The target is the polyketide cyclase / dehydrase and lipid transport protein from Mycolicibacterium chlorophenolicum.

Target sequence: MPTVHLQMTSRLSAPDLMSVLTDFSAARPVTWPTIDADHFHVHALGDSWAEVTEGTAAAWERARYEWDTRRGRVTVTTHESKVFGPGGGWIFQLTPQTSGTRVDIELTRNPSIFGRRLLAALLPVVARRSLRRSFAVALQAQ

Starting minibinder sequence: PRNLFKEYFGDELYEFAKNYMKLMIKYNGEKGKQEIMGIYEFFKQLTDDEEMLEGFKSLFEEVAS

All structures here are modelled, and each verdict on binding is a prediction from those models, not a measurement.

## Design 1

Problem: Would you expect F43W, in helix 3, to help this binder engage the target?

Solution: No, it is predicted to hinder engagement. The binder has no reliable placement with either phenylalanine or the larger tryptophan, so contacts cannot explain why. The starting sequence remains the reference, the best design so far, on which each new one is built.

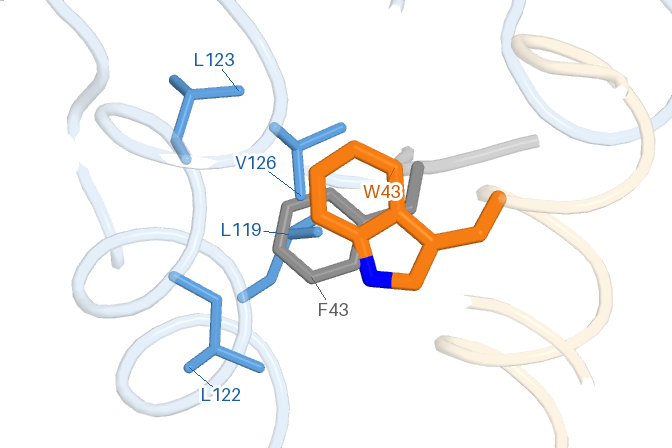
F43W with target L119, L122, L123 and V126; close-ups show the old side chain in gray, the new in orange and target residues in blue. Dashes in these pictures mark polar contacts in a single prediction; the discussion ignores those that don't recur across predictions.

## Design 2

Problem: Should F9E, N28F, E35S and M52I go into the affinity-maturation round?

Solution: No; together they are predicted to undermine binding. The substitutions fall in helix 1, a loop, helix 3 and helix 4, respectively. Neither version docks convincingly, leaving the cause open.

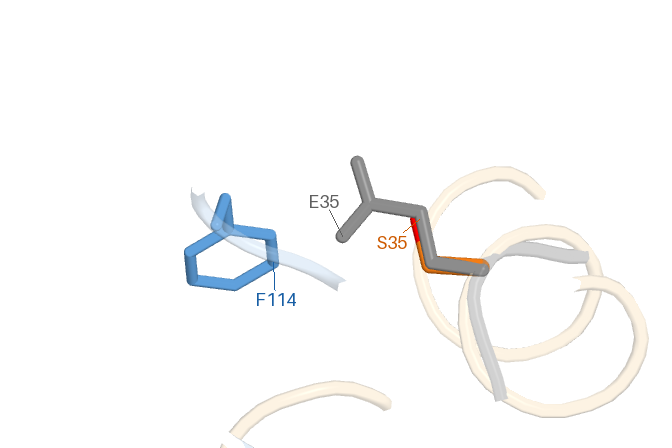
E35S with target F114, the old binder overlaid on the new pose.

## Design 3

Problem: Could you say whether the binder attaches better after F5K, A17V, F42V and F56Y?

Solution: No, it is expected to attach less well. Every helix changes, and binder positions 5 and 42 lose their aromatic rings, but without a trustworthy pose no particular contact can be blamed.

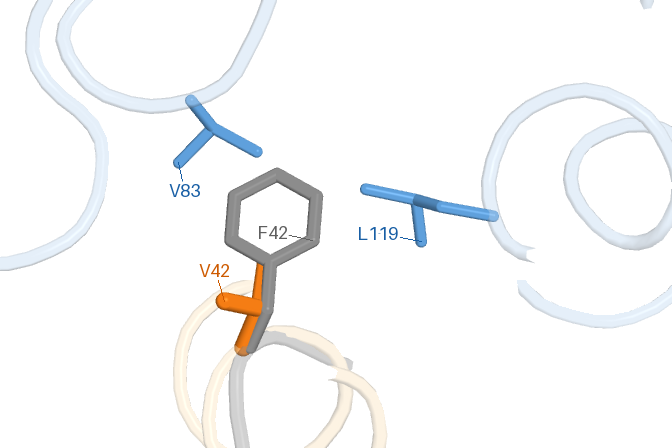
F42V with target V83 and L119, the old binder overlaid on the new pose.

## Design 4

Problem: Would you expect the loop substitution D48F to help engagement?

Solution: No, predicted engagement is about the same. Replacing a charged aspartate with phenylalanine puts a ring against target P33, where the reference has no dependable pose. That nonpolar contact brings no clear benefit, and the substitution is left behind.

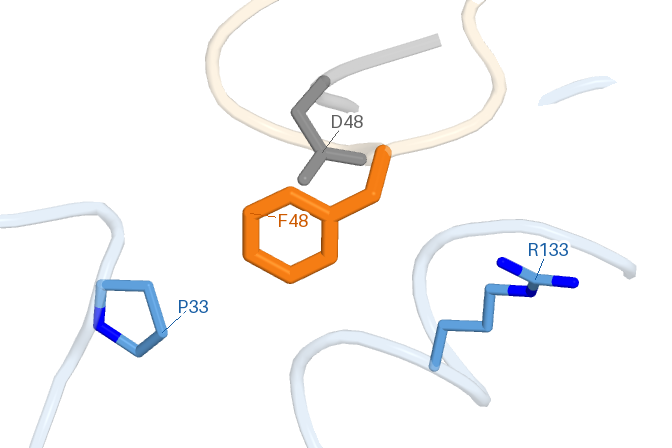
D48F with target P33 and R133.

## Design 5

Problem: Should G38N, in helix 3, go into affinity maturation?

Solution: It is optional; modelled binding seems unaffected. Asparagine adds a polar side chain where glycine has none, but it only grazes target V83, perhaps too lightly to matter. The reference keeps G38.

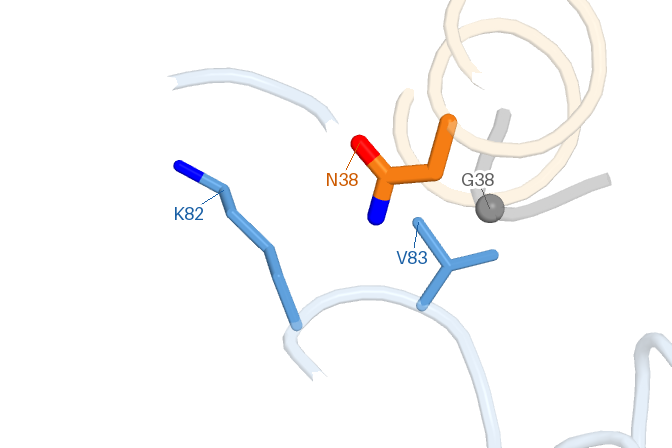
G38N with target K82 and V83.

## Design 6

Problem: Does the binder attach better after E12A, Y20E, N28P and D48Q?

Solution: Yes, it is predicted to attach better, and this design becomes the reference. A credible pose now emerges. Binder E20, in helix 2, lies against target R117 and forms a salt bridge, a pairing of opposite charges that tyrosine cannot offer. In the binder's loop, the nonpolar ring of P28 rests on target F114. Binder A12 in helix 2 and Q48 in a loop make no lasting contact. Positions 20 and 28 are thus plausible contributors, though neither is tested alone.

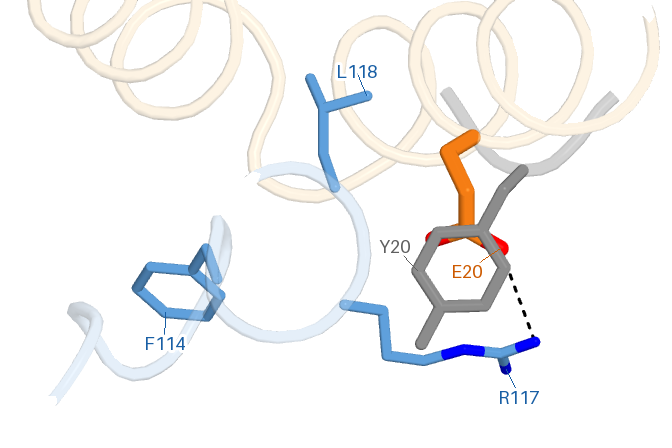
Y20E with target F114, R117 and L118.

## Design 7

Problem: Would you expect P28E, F42Y, L46T and T47Q to help engagement?

Solution: No, they are predicted to hinder it. In the reference, binder P28 and F42 lean on target F114 and F84, respectively. At the end of helix 3, binder L46 makes a backbone hydrogen bond to target S134, and its loop neighbour T47 bonds to target S130. The new design has no reliable pose, possibly because more polar side chains suit those aromatic surfaces poorly.

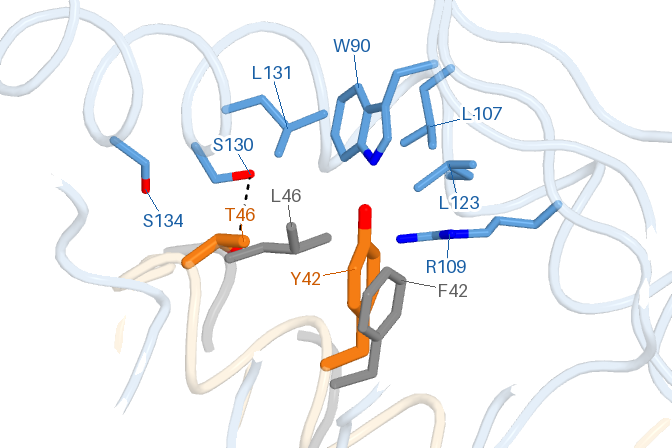
F42Y and L46T with target W90, R109, S130, L131 and S134.

## Design 8

Problem: Should E20A, P28I, K31L and F42V go into affinity maturation?

Solution: No; predicted binding falls sharply, and the pose becomes uncertain. Alanine cannot keep the salt bridge to target R117, isoleucine replaces the proline on target F114, and valine offers target F84 less surface than phenylalanine does. Binder K31, in helix 3, has no persistent contact to lose. These effects cannot be separated.

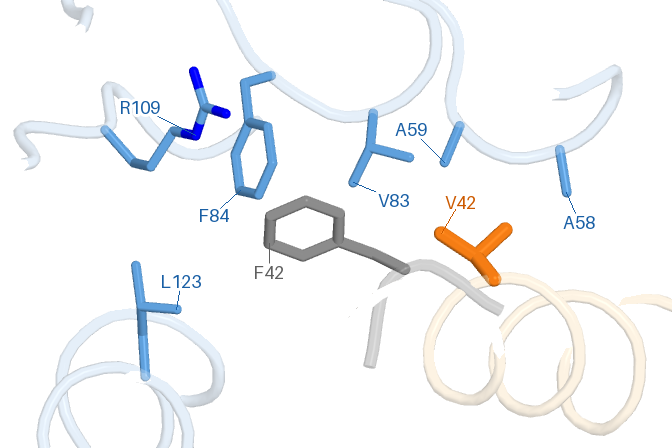
F42V with target V83, F84, R109 and L123, the variant overlaid on the earlier design's pose.

## Design 9

Problem: Could you say whether F5Y, A17K, Y27I and F42K make the binder attach better?

Solution: No, it is expected to attach far less well. In the reference, binder F5 sits against target L122 and binder F42 against target F84, while the binder's A17 and Y27 brush target L118 and F114. The new design finds no convincing placement. Bringing charged lysines to nonpolar surfaces is a likely cost, though the other substitutions may contribute.

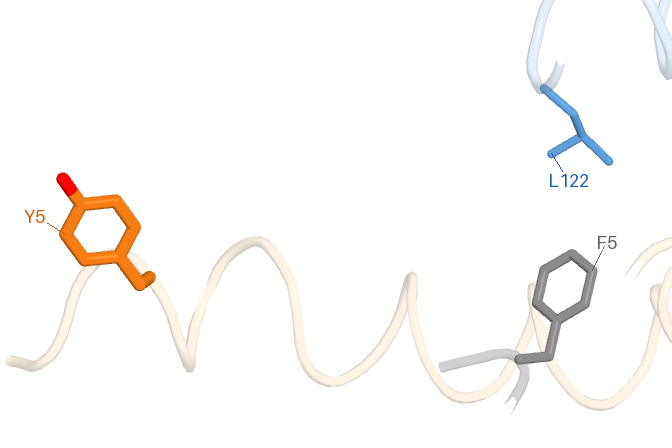
F5Y with target L122, the variant overlaid on the earlier design's pose.

## Design 10

Problem: Would you expect Q45S, in helix 3, to help engagement?

Solution: Yes, it is predicted to help, and it joins the reference. The long glutamine only skims target T34, T56 and A59, whereas serine makes a backbone hydrogen bond with T34. Binder L46 now meets target W90. Target S130 gains a hydrogen bond from binder Y8, while binder T47 trades its bond to that serine for packing. The shorter side chain may let this end of the helix settle more snugly.

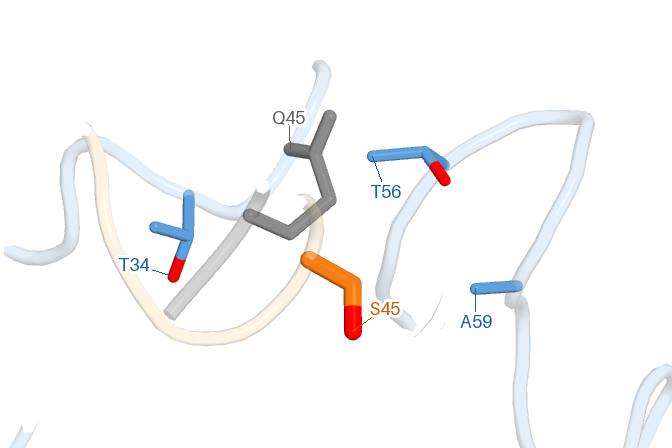
Q45S with target T34, T56 and A59.

## Design 11

Problem: Should F9A, F42Y and F56Y go into affinity maturation?

Solution: No; they greatly weaken modelled binding. Binder F9, in helix 1, covers target L122, V125 and V126, while alanine holds no steady contact. Binder Y42 keeps target F84, adds A59 and V83 and hydrogen-bonds to R109, but gives up L119 and L123. Binder position 56 touches target L122 with either ring. Binder Y8 also loses its bonds to target R129 and S130. Reduced hydrophobic coverage is a reasonable explanation, although no substitution is isolated.

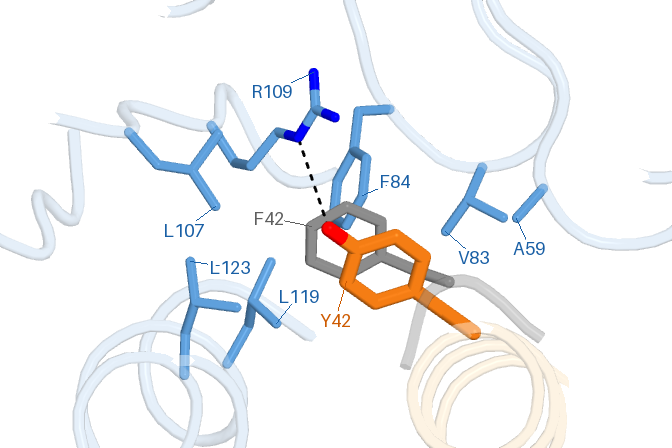
F42Y with target A59, V83, F84, R109, L119 and L123.

## Design 12

Problem: Does the binder attach better after F16V, F42N, S45D and T47S?

Solution: No, predicted attachment is much poorer, with no dependable pose. In the reference, binder F16 lies on target R117 and A121, and binder F42 nestles among target F84, R109, L119 and L123. The binder's S45 and T47 hydrogen-bond to target T34 and S134. Removing both rings probably sacrifices packing, and the new charge at position 45 may add to the cost.

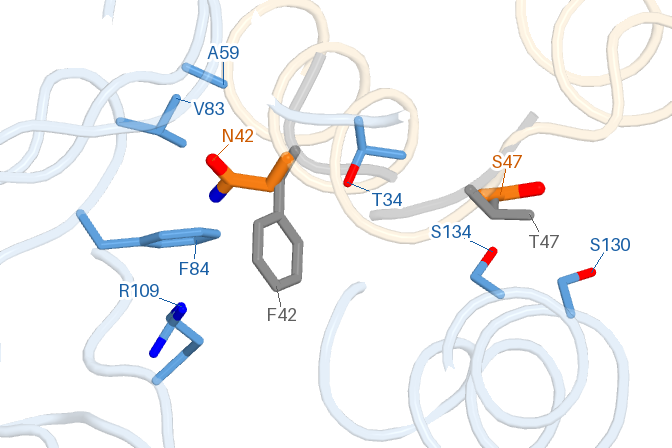
F42N and T47S with target F84, R109, S130 and S134, the variant overlaid on the earlier design's pose.

## Design 13

Problem: Would you expect D11E, F16Y and A17V, all in helix 2, to help engagement?

Solution: Yes, they are predicted to help greatly, and all enter the reference. Where binder A17 scarcely reaches target L118, valine fits against both L118 and L122. Binder Y16 keeps target A121 but not R117, and position 11 still has no stable contact. In helix 3, binder E35 gains a hydrogen bond to the backbone of target S112, and binder I39 meets target F84.

Filling the space beside the leucines may explain the gain, but valine cannot take sole credit, and it does not rescue the different combination in design 3. Binder E20 loses its salt bridge to target R117 here, suggesting that this pairing is dispensable.

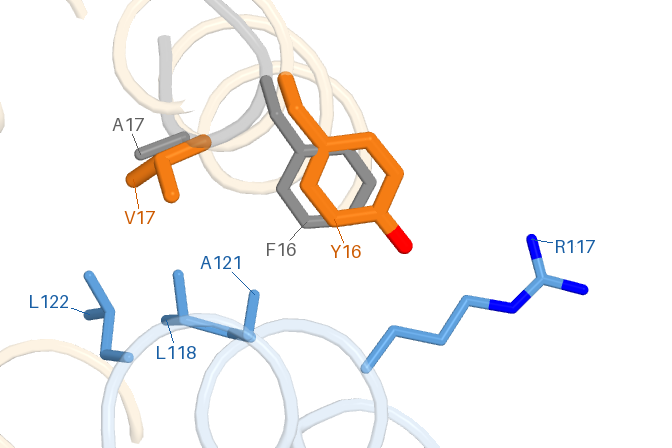
F16Y and A17V with target R117, L118, A121 and L122.

## Design 14

Problem: Should F43M go into affinity maturation?

Solution: No; it severely undermines predicted binding. From helix 3, binder F43 spans target L119, L122 and V126, whereas methionine misses L119. Binder F9 also loses target L122, and binder Y8 loses its bond to target S130, despite some new contacts elsewhere. Both side chains are hydrophobic, so this patch seems to prefer the shape of a rigid phenyl ring to a flexible chain.

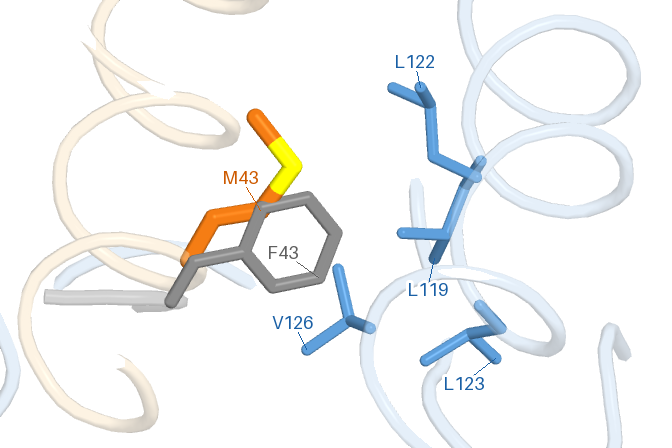
F43M with target L119, L122, L123 and V126.

## Design 15

Problem: Could you say whether the binder attaches better after Y16H, E20D, E35L and F42L?

Solution: No, it is expected to attach far less well, and its placement becomes unreliable. Leucine cannot reproduce the side-chain hydrogen bonding of binder E35 to target S112, nor the flat face that binder F42 presents to target F84 and R109. In helix 2, the shorter histidine and aspartate may struggle to reach target A121 and R117. Any of these could contribute.

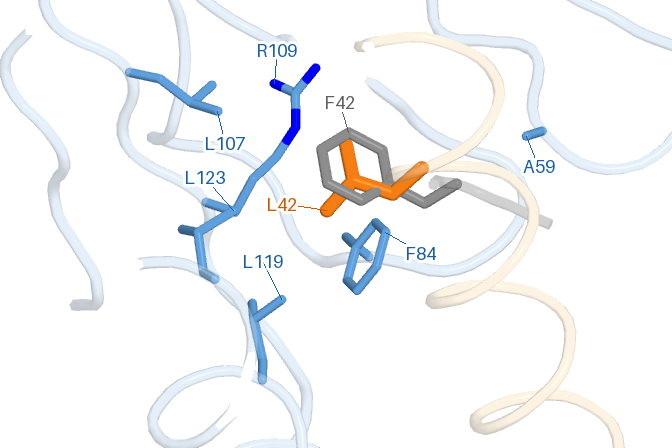
F42L with target F84, R109, L119 and L123.

## Design 16

Problem: Would you expect E41Q, in helix 3, to help engagement?

Solution: No, it is predicted to hinder engagement strongly. Glutamine removes a negative charge but rests on target A58 just as glutamate does. Elsewhere, binder Y8 loses its hydrogen bonds to target R129 and S130, binder T47 gains one to S130, and binder L13 shifts from target A121 to L122. These exchanges do not readily explain so large a drop.

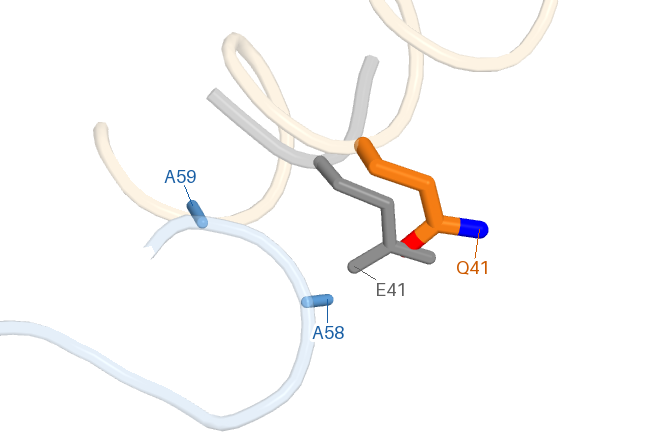
E41Q with target A58 and A59.

## Design 17

Problem: Should Y27E, P28Q, E41N and F43L go into affinity maturation?

Solution: No; computed binding is far weaker. The binder's new loop residues E27 and Q28 still touch target F114, and its N41 still touches target A58. Binder L43, like methionine before it, keeps target L122 and V126 but loses L119. Removing the ring at 43 and the charge at 41 echoes designs 14 and 16, so either or both may be responsible.

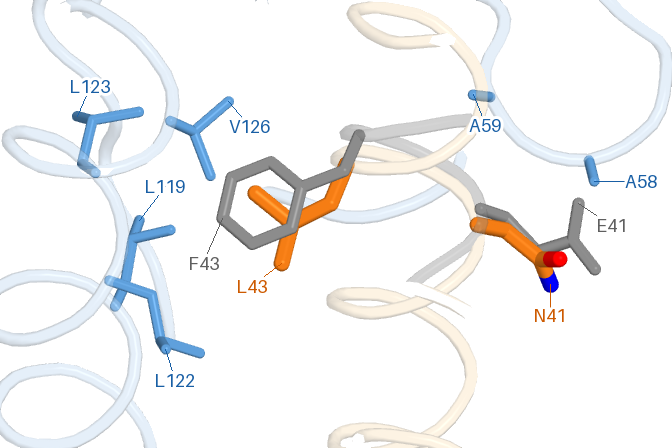
F43L and E41N with target A58, L119, L122 and V126.

## Design 18

Problem: Does the binder attach better after I39Y, in helix 3?

Solution: No, predicted attachment is about as before, so the reference keeps I39. Tyrosine retains target F84, L118 and L119, adds P111 and hydrogen-bonds to the backbone of G115. However, binder Y8 loses its bonds to target R129 and S130, and binder F9 loses target L122. The gains and losses may cancel, which also cautions against blaming earlier drops on Y8 alone.

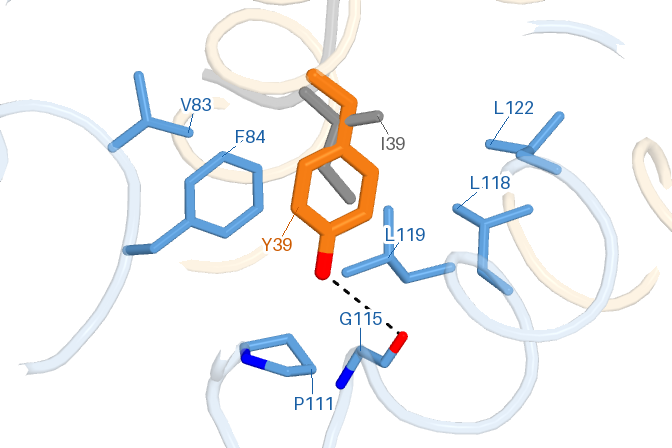
I39Y with target F84, P111, G115, L118 and L119.

## What the predictions favor

Design 13 is the best overall, with far better predicted binding than the start and a confidently modelled interface. It carries D11E, E12A, F16Y, A17V, Y20E, N28P, Q45S and D48Q.

Final sequence: PRNLFKEYFGEALYEYVKNEMKLMIKYPGEKGKQEIMGIYEFFKSLTQDEEMLEGFKSLFEEVAS

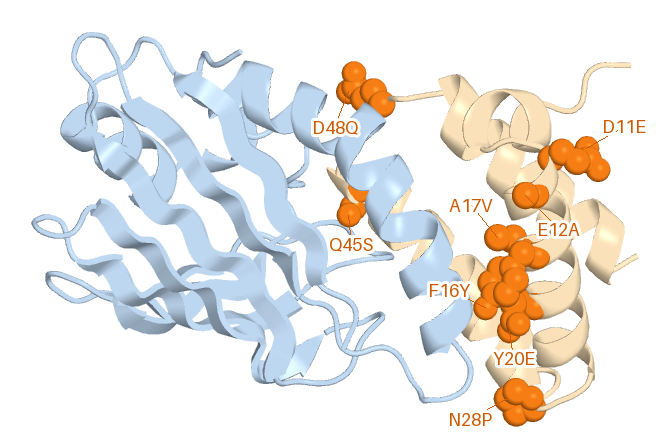
The whole final complex, with the target in pale blue, the binder in pale orange and side chains that differ from the start as orange spheres.

The predictions favor close hydrophobic coverage of the target's helical surface at L118, L119, A121, L122, V125 and V126. The binder supplies it with aromatic F5, F9, Y16, F43 and F56, supported by L13, V17, M24, I39 and M52. Phenylalanine at 43 has the most direct support, while position 39 accepts isoleucine or tyrosine. Nearby, binder F42 meets target F84 and R109, binder L46 meets target W90 and L131, and binder Y27 and P28 cover target F114.

Around this core, the favored binder residues are polar: glutamate at 20 beside target R117, at 35 for hydrogen bonding to target S112, and at 41 for reasons the contacts leave unclear. Serine is preferred to glutamine at 45, and binder Y8 and D49 offer hydrogen bonds to target S130.

The predictions argue against replacing binder F43 or neutralizing E41. They also discourage replacing F42, although every such substitution comes with others. More tentatively, they disfavor shrinking or charging the side chains that face the target's leucines. A new contact is best judged together with what the rest of the interface gives up.